User: The target is the plasmid stabilization system protein ParE from Propionibacteriaceae.

Target sequence: MSRPLHYSPEALAQLDELEIYLVERAGPRIADAYLDRLLAYCDRLAEDPIVGHHRDDLLPGLMTRVFEKSRVVCFLQTSSGVHVIAIYGSGQDWEHHLRDSAP

Starting antibody Fv, numbered sequentially along each chain: VH: QVQLLQSGAELVRPGASVTLSCKASGYTFRSLLMHWVKQTPVRGLDWIGAFLGKREIHASNQKVKGRAILTADKSSSTAYMELRSLTSEDSAVYYCTRSRRSAAMDVWGTGTTVTVSS VL: DVLMTQTPLSLPVSLGGQASISCRSSQSLLNSFGDTALEWYLQKPGQSPKLLIYKASIRASGVPDRFSGSGSGTDFTLKISRVETEDLGVYYCFQNRIIPLTFGGGTKLEIK

Co-folded model of the target and the binder:
Amino acid sequence: MSRPLHYSPEALAQLDELEIYLVERAGPRIADAYLDRLLAYCDRLAEDPIVGHHRDDLLPGLMTRVFEKSRVVCFLQTSSGVHVIAIYGSGQDWEHHLRDSAP
Amino acid sequence: QVQLLQSGAELVRPGASVTLSCKASGYTFRSLLMHWVKQTPVRGLDWIGAFLGKREIHASNQKVKGRAILTADKSSSTAYMELRSLTSEDSAVYYCTRSRRSAAMDVWGTGTTVTVSS
Amino acid sequence: DVLMTQTPLSLPVSLGGQASISCRSSQSLLNSFGDTALEWYLQKPGQSPKLLIYKASIRASGVPDRFSGSGSGTDFTLKISRVETEDLGVYYCFQNRIIPLTFGGGTKLEIK
């Protein structure tokens, strides 16, 4: 069983920025292939069983998974589905960013 | 120079459908992160929804919710919005606009006036 | 939905004067990047909207430094020093944190 997958505005902005970065660095063909794999990976986050590292210390219910050793996908599971709330580069200080934005 | 060129004005009857187009030029339309915004004199600007590549995101604007279908054609760098079951409440100017993370909605289309005549 | 409340609805000013526009959100706009997802747009008569300010305080490219944005959390202000005729139009705040994305009701800047 899979649940609806949603993206936050922040996650959408990060995907857009990542495409720009990859096109500039590696060209559009490589960028498209990488993003297709990343989006497919995100789709699988919503398939049962939903698996990830629990990070309730950052946000209640937060889970994270690492895509290809390059991106940390931050997501929540709720009654309405799985919500990708951010996608950080592995070199970012993403833990502090999440603590500062917590409600 | 990046531009978003929108289709021309539409005069339609209630109950009909209309499809608005938005063509990007001067830039490779890669991410397809495109927003659609409605404008009326009474309500001002209302966000309708956005489309990201393989995903479609709709706003909870009650007047167009469920009736707006957002698509894109990467090969022609064109975004589309189909509005179904039109009423006089849908008479408005509709904008497409591109967002970038650091620059927000930094490129706006020319706008398309839709008039739903009774 | 996040409610964005702008005041005033109409703001008459003298040329060369100063204008101040308030925008309040019903929820915090601080995002997971540590940025405030608050933007300001100007729509001049007969034109499409144009981005002025993003992240609450950062001027978009080509925007004169007489425009400044400030605020955090839920309370935001756009200030315009030395108002010129080219500044006339309707100003909108916009939140880009929580879907559905929402605009304020607008503030019309006009000459006294």
């Amino acid at each position: 069983m899979s649940r609806p997958l949603h993206y936050s505005p922040e996650a959408l902005a990060q995907l857009d920025e990542l495409e720009i970065y990859l096109v500039e660095r590696a060209g559009p063909r490589i960028a498209d292939a990488y993003l297709d794999r990343l989006l497919a990976y995100c789709d699988r986050l919503a398939e049962d069983p939903i698996v990830g590292h629990h990070r309730d210390d950052l946000l209640p219910g937060l889970m994270t998974r690492v895509f290809e050793k390059s991106r940390v996908v931050c997501f929540l599971q709720t009654s309405s589905g799985v919500h990708v709330i951010a996608i950080y580069g592995s070199g970012q200080d993403w833990e502090h960013h999440l603590r500062d934005s917590a409600p | 120079q990046v531009q978003l060129l929108q289709s021309g004005a539409e005069l339609v009857r209630p109950g009909a459908s209309v499809t608005l187009s938005c063509k990007a030029s001067g830039y490779t339309f890669r991410s397809l992160l495109m927003h659609w915004v409605k404008q009326t004199p009474v309500r001002g600007l209302d966000w309708i929804g956005a489309f990201l590549g393989k995903r479609e995101i709709h706003a909870s604007n009650q007047k167009v919710k469920g009736r707006a279908i957002l698509t894109a054609d990467k090969s022609s760098s064109t975004a589309y919005m189909e509005l179904r079951s039109l009423t006089s409440e849908d008479s408005a100017v509709y904008y497409c606009t591109r967002s970038r993370r650091s620059a927000a909605m930094d490129v706006w289309g020319t706008g398309t006036t839709v008039t739903v005549s009774s | 939905d996040v409610l964005m409340t702008q005041t005033p609805l109409s703001l008459p000013v003298s040329l060369g004067g100063q204008a101040s526009i308030s925008c309040r959100s019903s929820q915090s706009l601080l995002n997971s990047f540590g940025d405030t997802a608050l933007e300001w747009y100007l729509q001049k008569p007969g034109q499409s909207p144009k981005l002025l300010i993003y992240k609450a305080s950062i001027r978009a490219s080509g925007v004169p430094d007489r425009f400044s944005g400030s605020g955090s959390g839920t309370d935001f202000t756009l200030k315009i020093s030395r108002v010129e005729t080219e500044d006339l139009g309707v100003y909108y705040c916009f939140q880009n944190r929580i879907i559905p994305l929402t605009f304020g009701g607008g503030t019309k800047l006009e000459i006294k």

All structures and effects on binding here are computed rather than measured, and reflect a structure prediction model's assessment of the interface.

The first mutant is VH R30→T. This CDR-H1 arginine rests against target E19 and P28 and forms salt bridges with E19 and D32. What happens?

Advisor: Predicted affinity falls, so the starting design remains the reference. The mutant's pose is too uncertain to assign contacts, but a short, neutral threonine presumably cannot replace the arginine's pairing with those acidic residues.

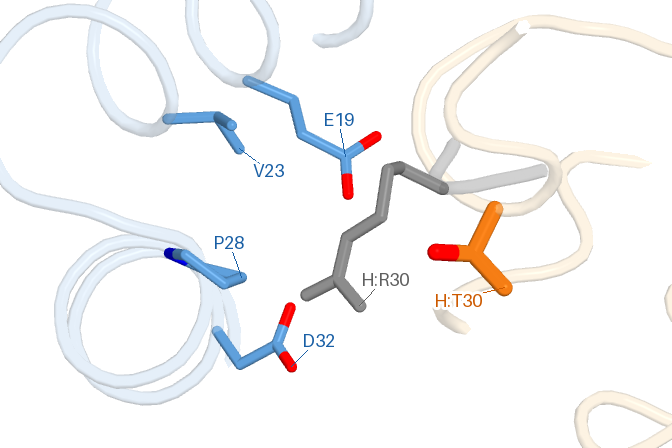
VH R30→T is overlaid on the earlier pose near target E19, V23, P28 and D32, with the old side chain gray, the new one orange and target residues blue. These views use one predicted model apiece and draw its polar contacts as dashes; some don't hold up in repeat predictions, and the text doesn't count them.

User: VH S99, in CDR-H3, only grazes target D16. What does VH S99→N do?

Advisor: It raises predicted affinity, and this mutant becomes the reference. The asparagine has no consistent contact with the target. Nearby, VH R101 gains a salt bridge with target E17, while VH R100 loses its packing against target I20. The benefit may be indirect, through the loop's conformation.

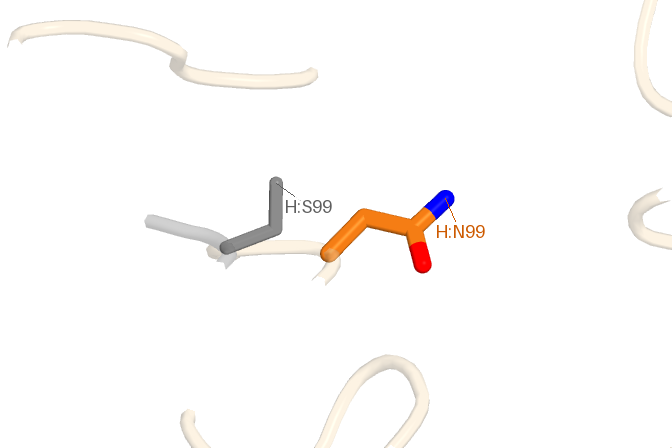
VH S99→N is shown with no target residue close enough to draw.

User: VH L52, in CDR-H2, lies against target L12 and L15. How does VH L52→E fare?

Advisor: Predicted affinity falls sharply, and the leucine stays. No reliable pose emerges. The likely problem is that a carboxylate is costly to bury against hydrophobic leucines, which offer nothing to replace the water it gives up.

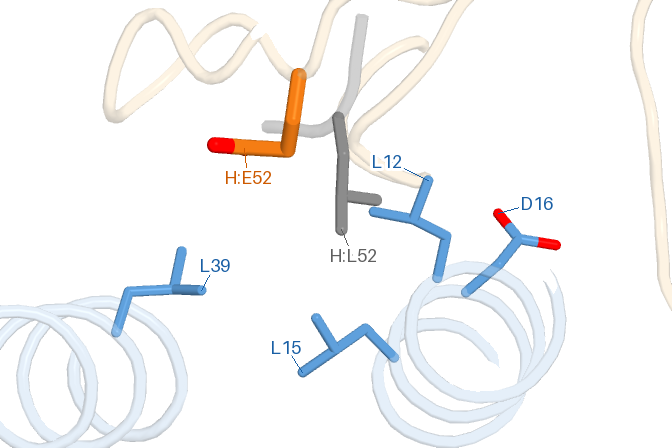
VH L52→E is shown with target L12, L15, D16 and L39.

User: What about VL I99→F in CDR-L3, where the isoleucine touches target P9?

Advisor: Predicted affinity rises, and the substitution joins the reference. Phenylalanine keeps the contact with target P9 and extends to S8 and L12, so its broader ring probably covers this patch more fully. Other contacts rearrange too: VL L30 now touches target D100, for example, while VH K74 loses a salt bridge with target D32.

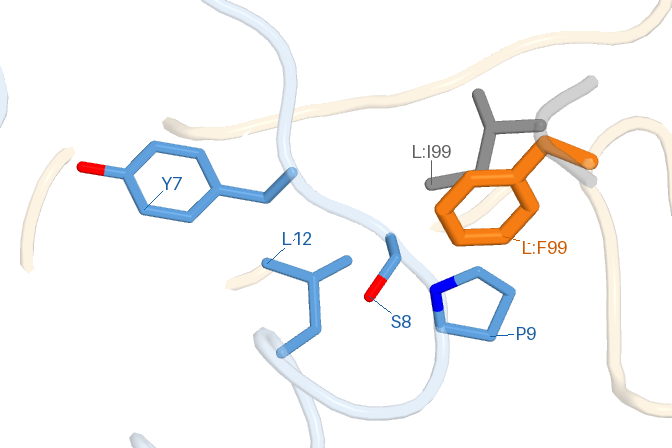
VL I99→F is shown with target Y7, S8, P9 and L12.

User: In the same loop, VL R97 makes only glancing contact with target P9, E10 and S101. What follows from VL R97→L?

Advisor: Predicted affinity goes up, making this the new reference. The leucine itself merely brushes target P9. Elsewhere, VH R101 gains a salt bridge with target E10, and VH L52 and VH K54 settle against target D16 and D32, respectively, while CDR-L1 gives up some contacts with target E10 and D100. One possibility is that removing this arginine leaves E10 freer to pair with CDR-H3.

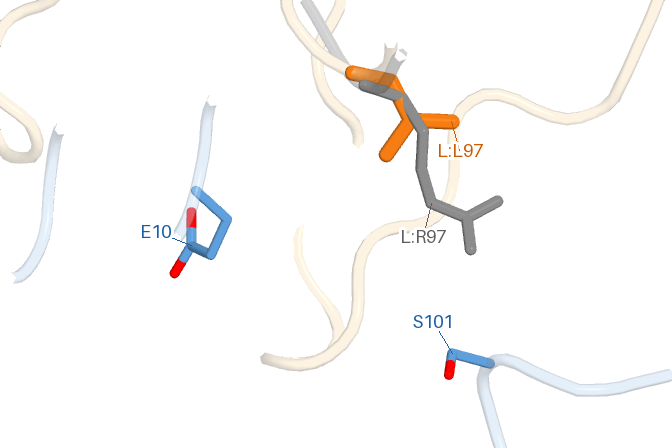
VL R97→L is shown with target E10 and S101.

User: In the current reference, VH R100 of CDR-H3 leans on target I20. How does VH R100→T compare?

Advisor: Its predicted affinity is lower, so the arginine is kept. Threonine only skims target E17, and neighboring VH R101 loses its salt bridge with target E10 and its packing against A13 and Q14. VH R100 may therefore help position its neighbor as well as covering I20.

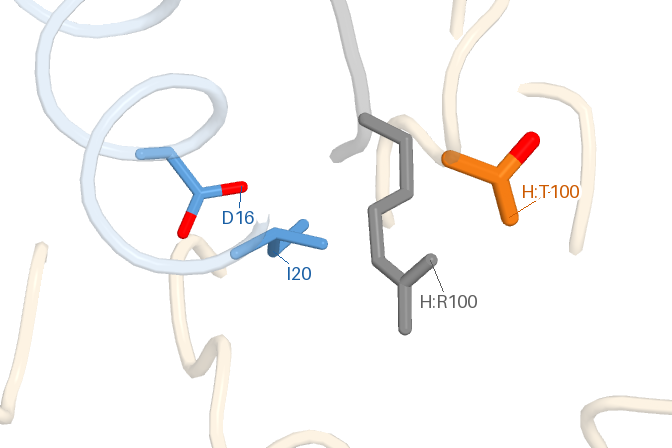
VH R100→T is shown with target D16 and I20.

User: VH G53, in CDR-H2, has no persistent contact with the target. What is the effect of VH G53→R?

Advisor: Predicted affinity is essentially unchanged, and the reference keeps glycine. The arginine forms salt bridges with target E19, D32 and D36, hydrogen-bonds to the D32 backbone and touches L35 and L39, while VH K54 loses its packing against D32. These contacts alone do not explain the flat result. The cost of desolvating and ordering a long side chain may cancel the gains.

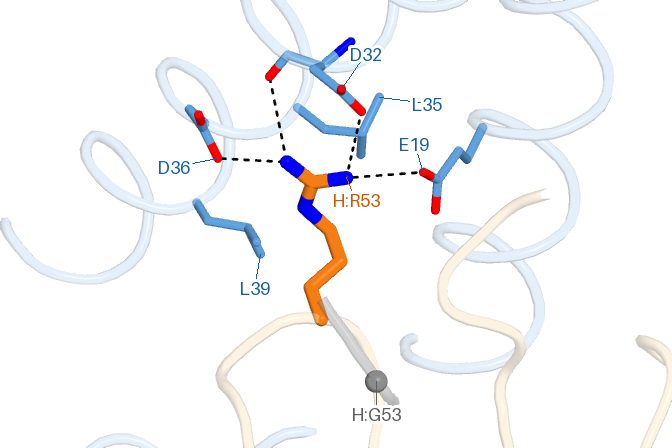
VH G53→R is shown with target E19, D32, L35, D36 and L39.

User: VL F33, in CDR-L1, sits against target E10, Q14 and Y88 and has a backbone hydrogen bond with H97. What happens with VL F33→T?

Advisor: Predicted affinity holds about level, and the reference stands. Threonine loses target Q14 but preserves the packing against E10 and Y88 and the bond with H97. That suggests the aromatic ring is dispensable if those contacts survive.

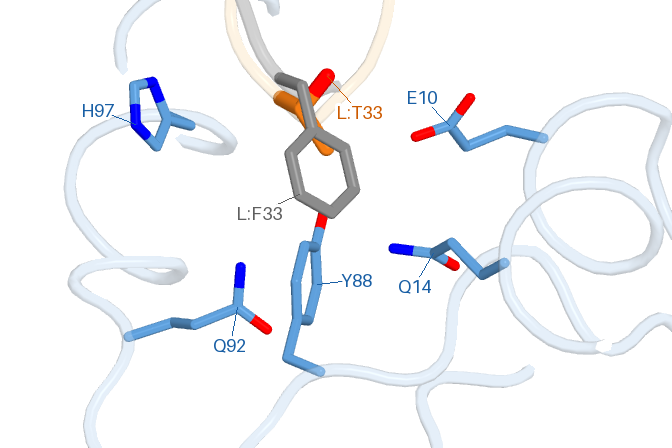
VL F33→T is shown with target E10, Q14, Y88, Q92 and H97.

User: VH I57, in CDR-H2, nestles against target Y7, L12 and L39. And VH I57→L?

Advisor: There is little change in predicted affinity, so isoleucine remains. Leucine reaches the same target residues, probably because it has the same size and hydrophobic character despite branching differently.

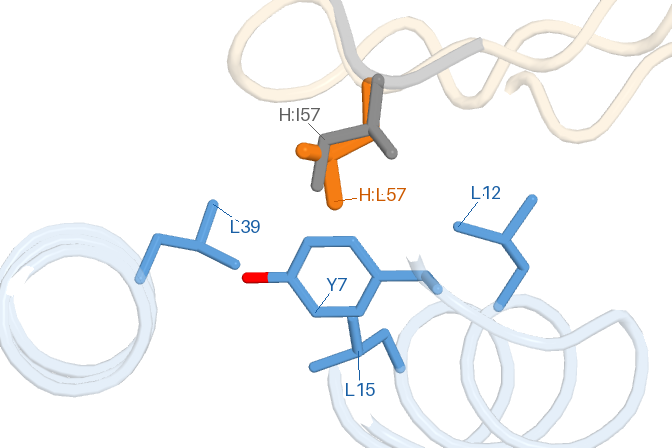
VH I57→L is shown with target Y7, L12, L15 and L39.

User: VH S31, in CDR-H1, touches target E19 and hydrogen-bonds to it. What does VH S31→R do?

Advisor: It lowers predicted affinity and is not carried forward. The arginine still touches target E19, with a backbone hydrogen bond, and adds packing against L35 and salt bridges with E19 and D36. However, VH K54 loses its packing and salt bridge with target D32, and VH L52 parts from target D16. A bulky cation here may disturb CDR-H2 by more than its own contacts repay.

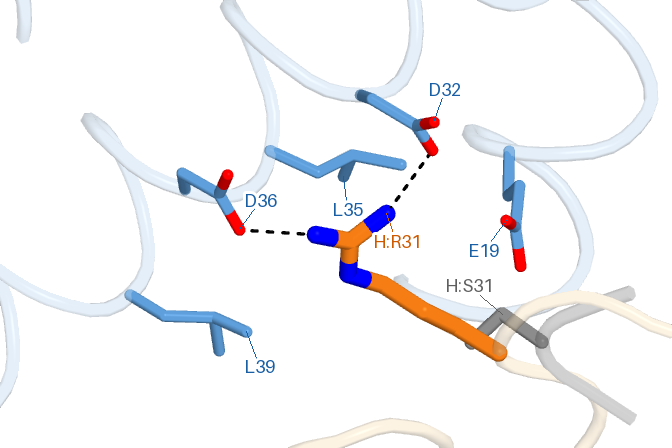
VH S31→R is shown with target E19, D32, L35, D36 and L39.

User: VH R101, in CDR-H3, lies along target E10, A13, Q14 and E17, forming salt bridges with both glutamates. How does VH R101→E fare?

Advisor: Predicted affinity drops, and the reference keeps arginine. The glutamate finds no stable partner, and VH L52 loses target D16, although VL S32 gains hydrogen bonds with target E10. Reversing the charge probably turns attraction to this acidic helix face into repulsion.

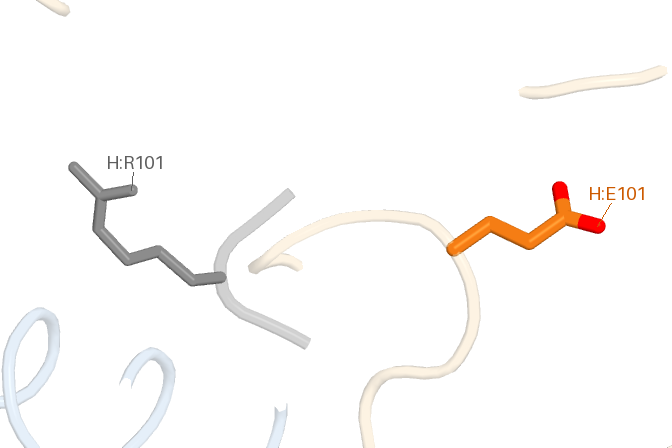
VH R101→E is shown with the old binder overlaid on the new pose and no target residue close enough to draw.

User: VH L52 now rests on target L15 and D16. What about VH L52→I?

Advisor: Predicted affinity falls, so leucine stays. Isoleucine touches target L12 and L15, leaving D16. VH K54 also loses its hold on target D32, and VL S32 loses a backbone hydrogen bond with target Y88. Hydrophobicity alone seems insufficient here, and branching closer to the backbone may alter how the loop sits.

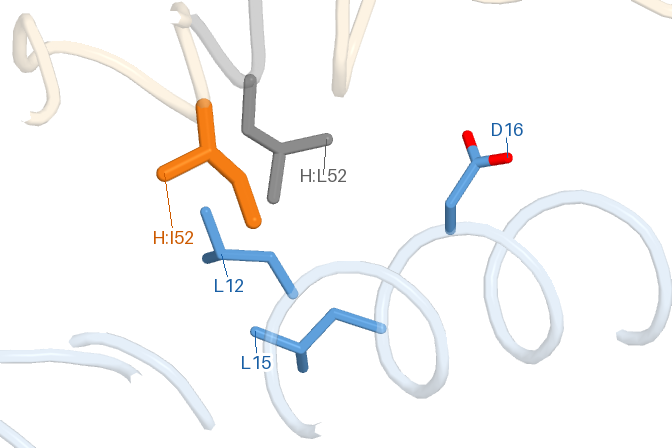
VH L52→I is shown with target L12, L15 and D16.

User: With that leucine still against target L15 and D16, what does VH L52→E do in the current reference?

Advisor: The fall in predicted affinity is again large, and the reference is unchanged. Glutamate makes no lasting target contact. VH S31 and VH K54 lose their packing against target E19 and D32, respectively, and VL S32 loses its backbone bond with target Y88. A negative charge probably suits neither the hydrophobic L15 nor the acidic D16.

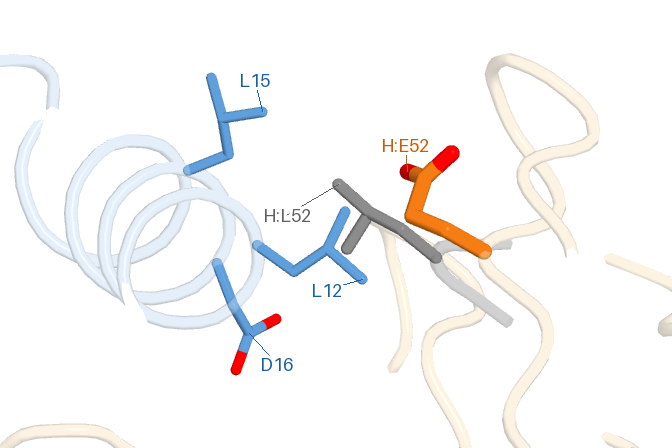
VH L52→E is shown with target L12, L15 and D16.

User: Next is VL F33→Q, replacing the phenylalanine that contacts target E10, Q14 and Y88 and shares a backbone hydrogen bond with H97. What is the result?

Advisor: Predicted affinity declines, and phenylalanine is retained. Glutamine touches target Y88 and hydrogen-bonds to E10, but lacks the E10 packing and H97 bond that both phenylalanine and threonine provide, which may account for the difference. Salt bridges move as well: VH R101 loses its bridge with target E17, while VH R55 gains bridges with target E19 and D32.

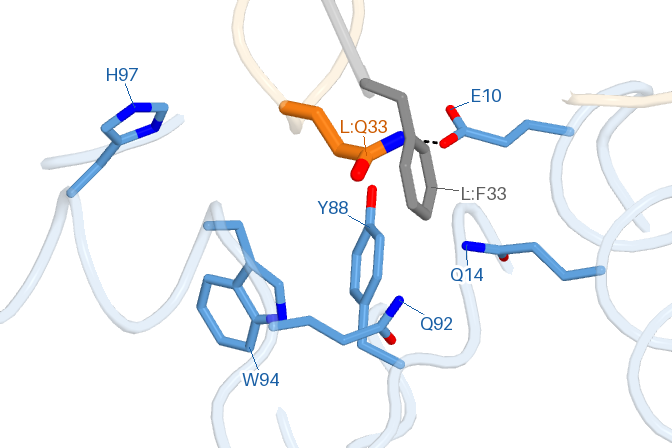
VL F33→Q is shown with target E10, Q14, Y88, Q92, W94 and H97.

User: VL L30, in CDR-L1, touches target S101. How does VL L30→K compare?

Advisor: Predicted affinity stays about the same, and the substitution is not adopted. Lysine also touches target S101 and gains no salt bridge with nearby D100. This contact near the target's C-terminus appears to accept either side chain.

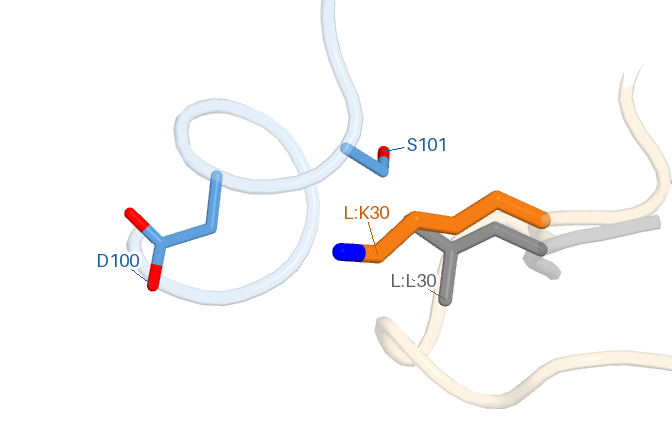
VL L30→K is shown with target D100 and S101.

User: Back at VH I57, which meets target Y7, L12 and L39, what happens with VH I57→F?

Advisor: Predicted affinity falls steeply, so isoleucine stays. Phenylalanine keeps only target L12. VH L52 also loses target D16, and VH R101 loses target A13 and Q14, despite gains such as a salt bridge between VH K54 and target D36. Since leucine is tolerated, the ring is probably too bulky for this site.

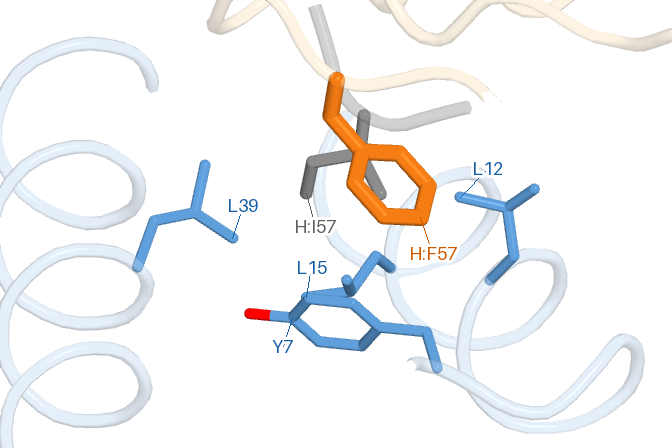
VH I57→F is shown with target Y7, L12, L15 and L39.

User: And VH R100→I, replacing the arginine that rests against target I20?

Advisor: This mutant has lower predicted affinity and does not replace the reference. Isoleucine hardly reaches target I20, and the binder's pose shifts. CDR-L1 gains contacts with target E10 and S101, but VH R101 loses its E10 salt bridge, and CDR-H2 loses packing against target D16 and L39. As with threonine, a shorter, branched residue seems unable to substitute for arginine's reach or charge.

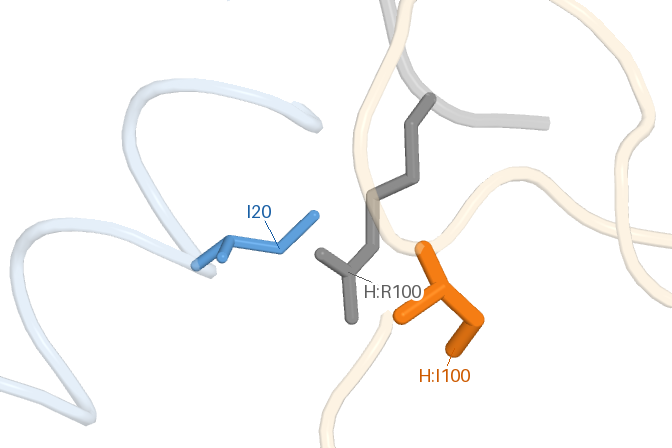
VH R100→I is shown near target I20, with the old binder overlaid on the new pose.

User: Which design is best overall?

Advisor: It is the reference carrying VH S99→N, VL I99→F and VL R97→L. Its predicted affinity is far above that of the starting design, and the modelled interface is moderately confident.

Final sequence: VH: QVQLLQSGAELVRPGASVTLSCKASGYTFRSLLMHWVKQTPVRGLDWIGAFLGKREIHASNQKVKGRAILTADKSSSTAYMELRSLTSEDSAVYYCTRNRRSAAMDVWGTGTTVTVSS VL: DVLMTQTPLSLPVSLGGQASISCRSSQSLLNSFGDTALEWYLQKPGQSPKLLIYKASIRASGVPDRFSGSGSGTDFTLKISRVETEDLGVYYCFQNLIFPLTFGGGTKLEIK

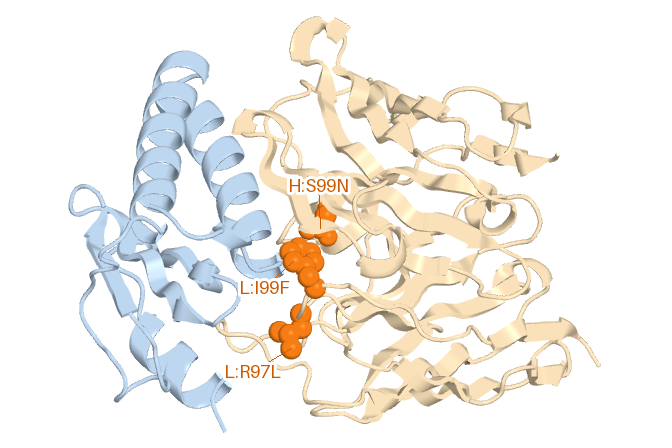
The whole final complex is shown with the target pale blue, the binder pale orange and the side chains that differ from the start as orange spheres.

User: What does this target want from a binder?

Advisor: The predictions favor closely fitted hydrophobic residues bordered by positive charges. Around target Y7, P9, L12, L15 and L39, that means leucine at VH 52, isoleucine or leucine at VH 57, and phenylalanine at VL 99. Arginine is favored at VH 30 near target D32, at VH 101 between target E10 and E17, and at VH 100 against target I20. Asparagine at VH 99 and leucine at VL 97 appear to help indirectly. VL 33 accepts phenylalanine or threonine against target E10 and Y88, and VL 30 accepts leucine or lysine.

The predictions argue most strongly against glutamate at VH 52 and phenylalanine at VH 57. They also disfavor isoleucine at VH 52, glutamine at VL 33 and charge reversal at VH 101. Extra positive charge is no general remedy: arginine forms new salt bridges at both VH 53 and VH 31, yet predicted affinity stays level with the first and falls with the second.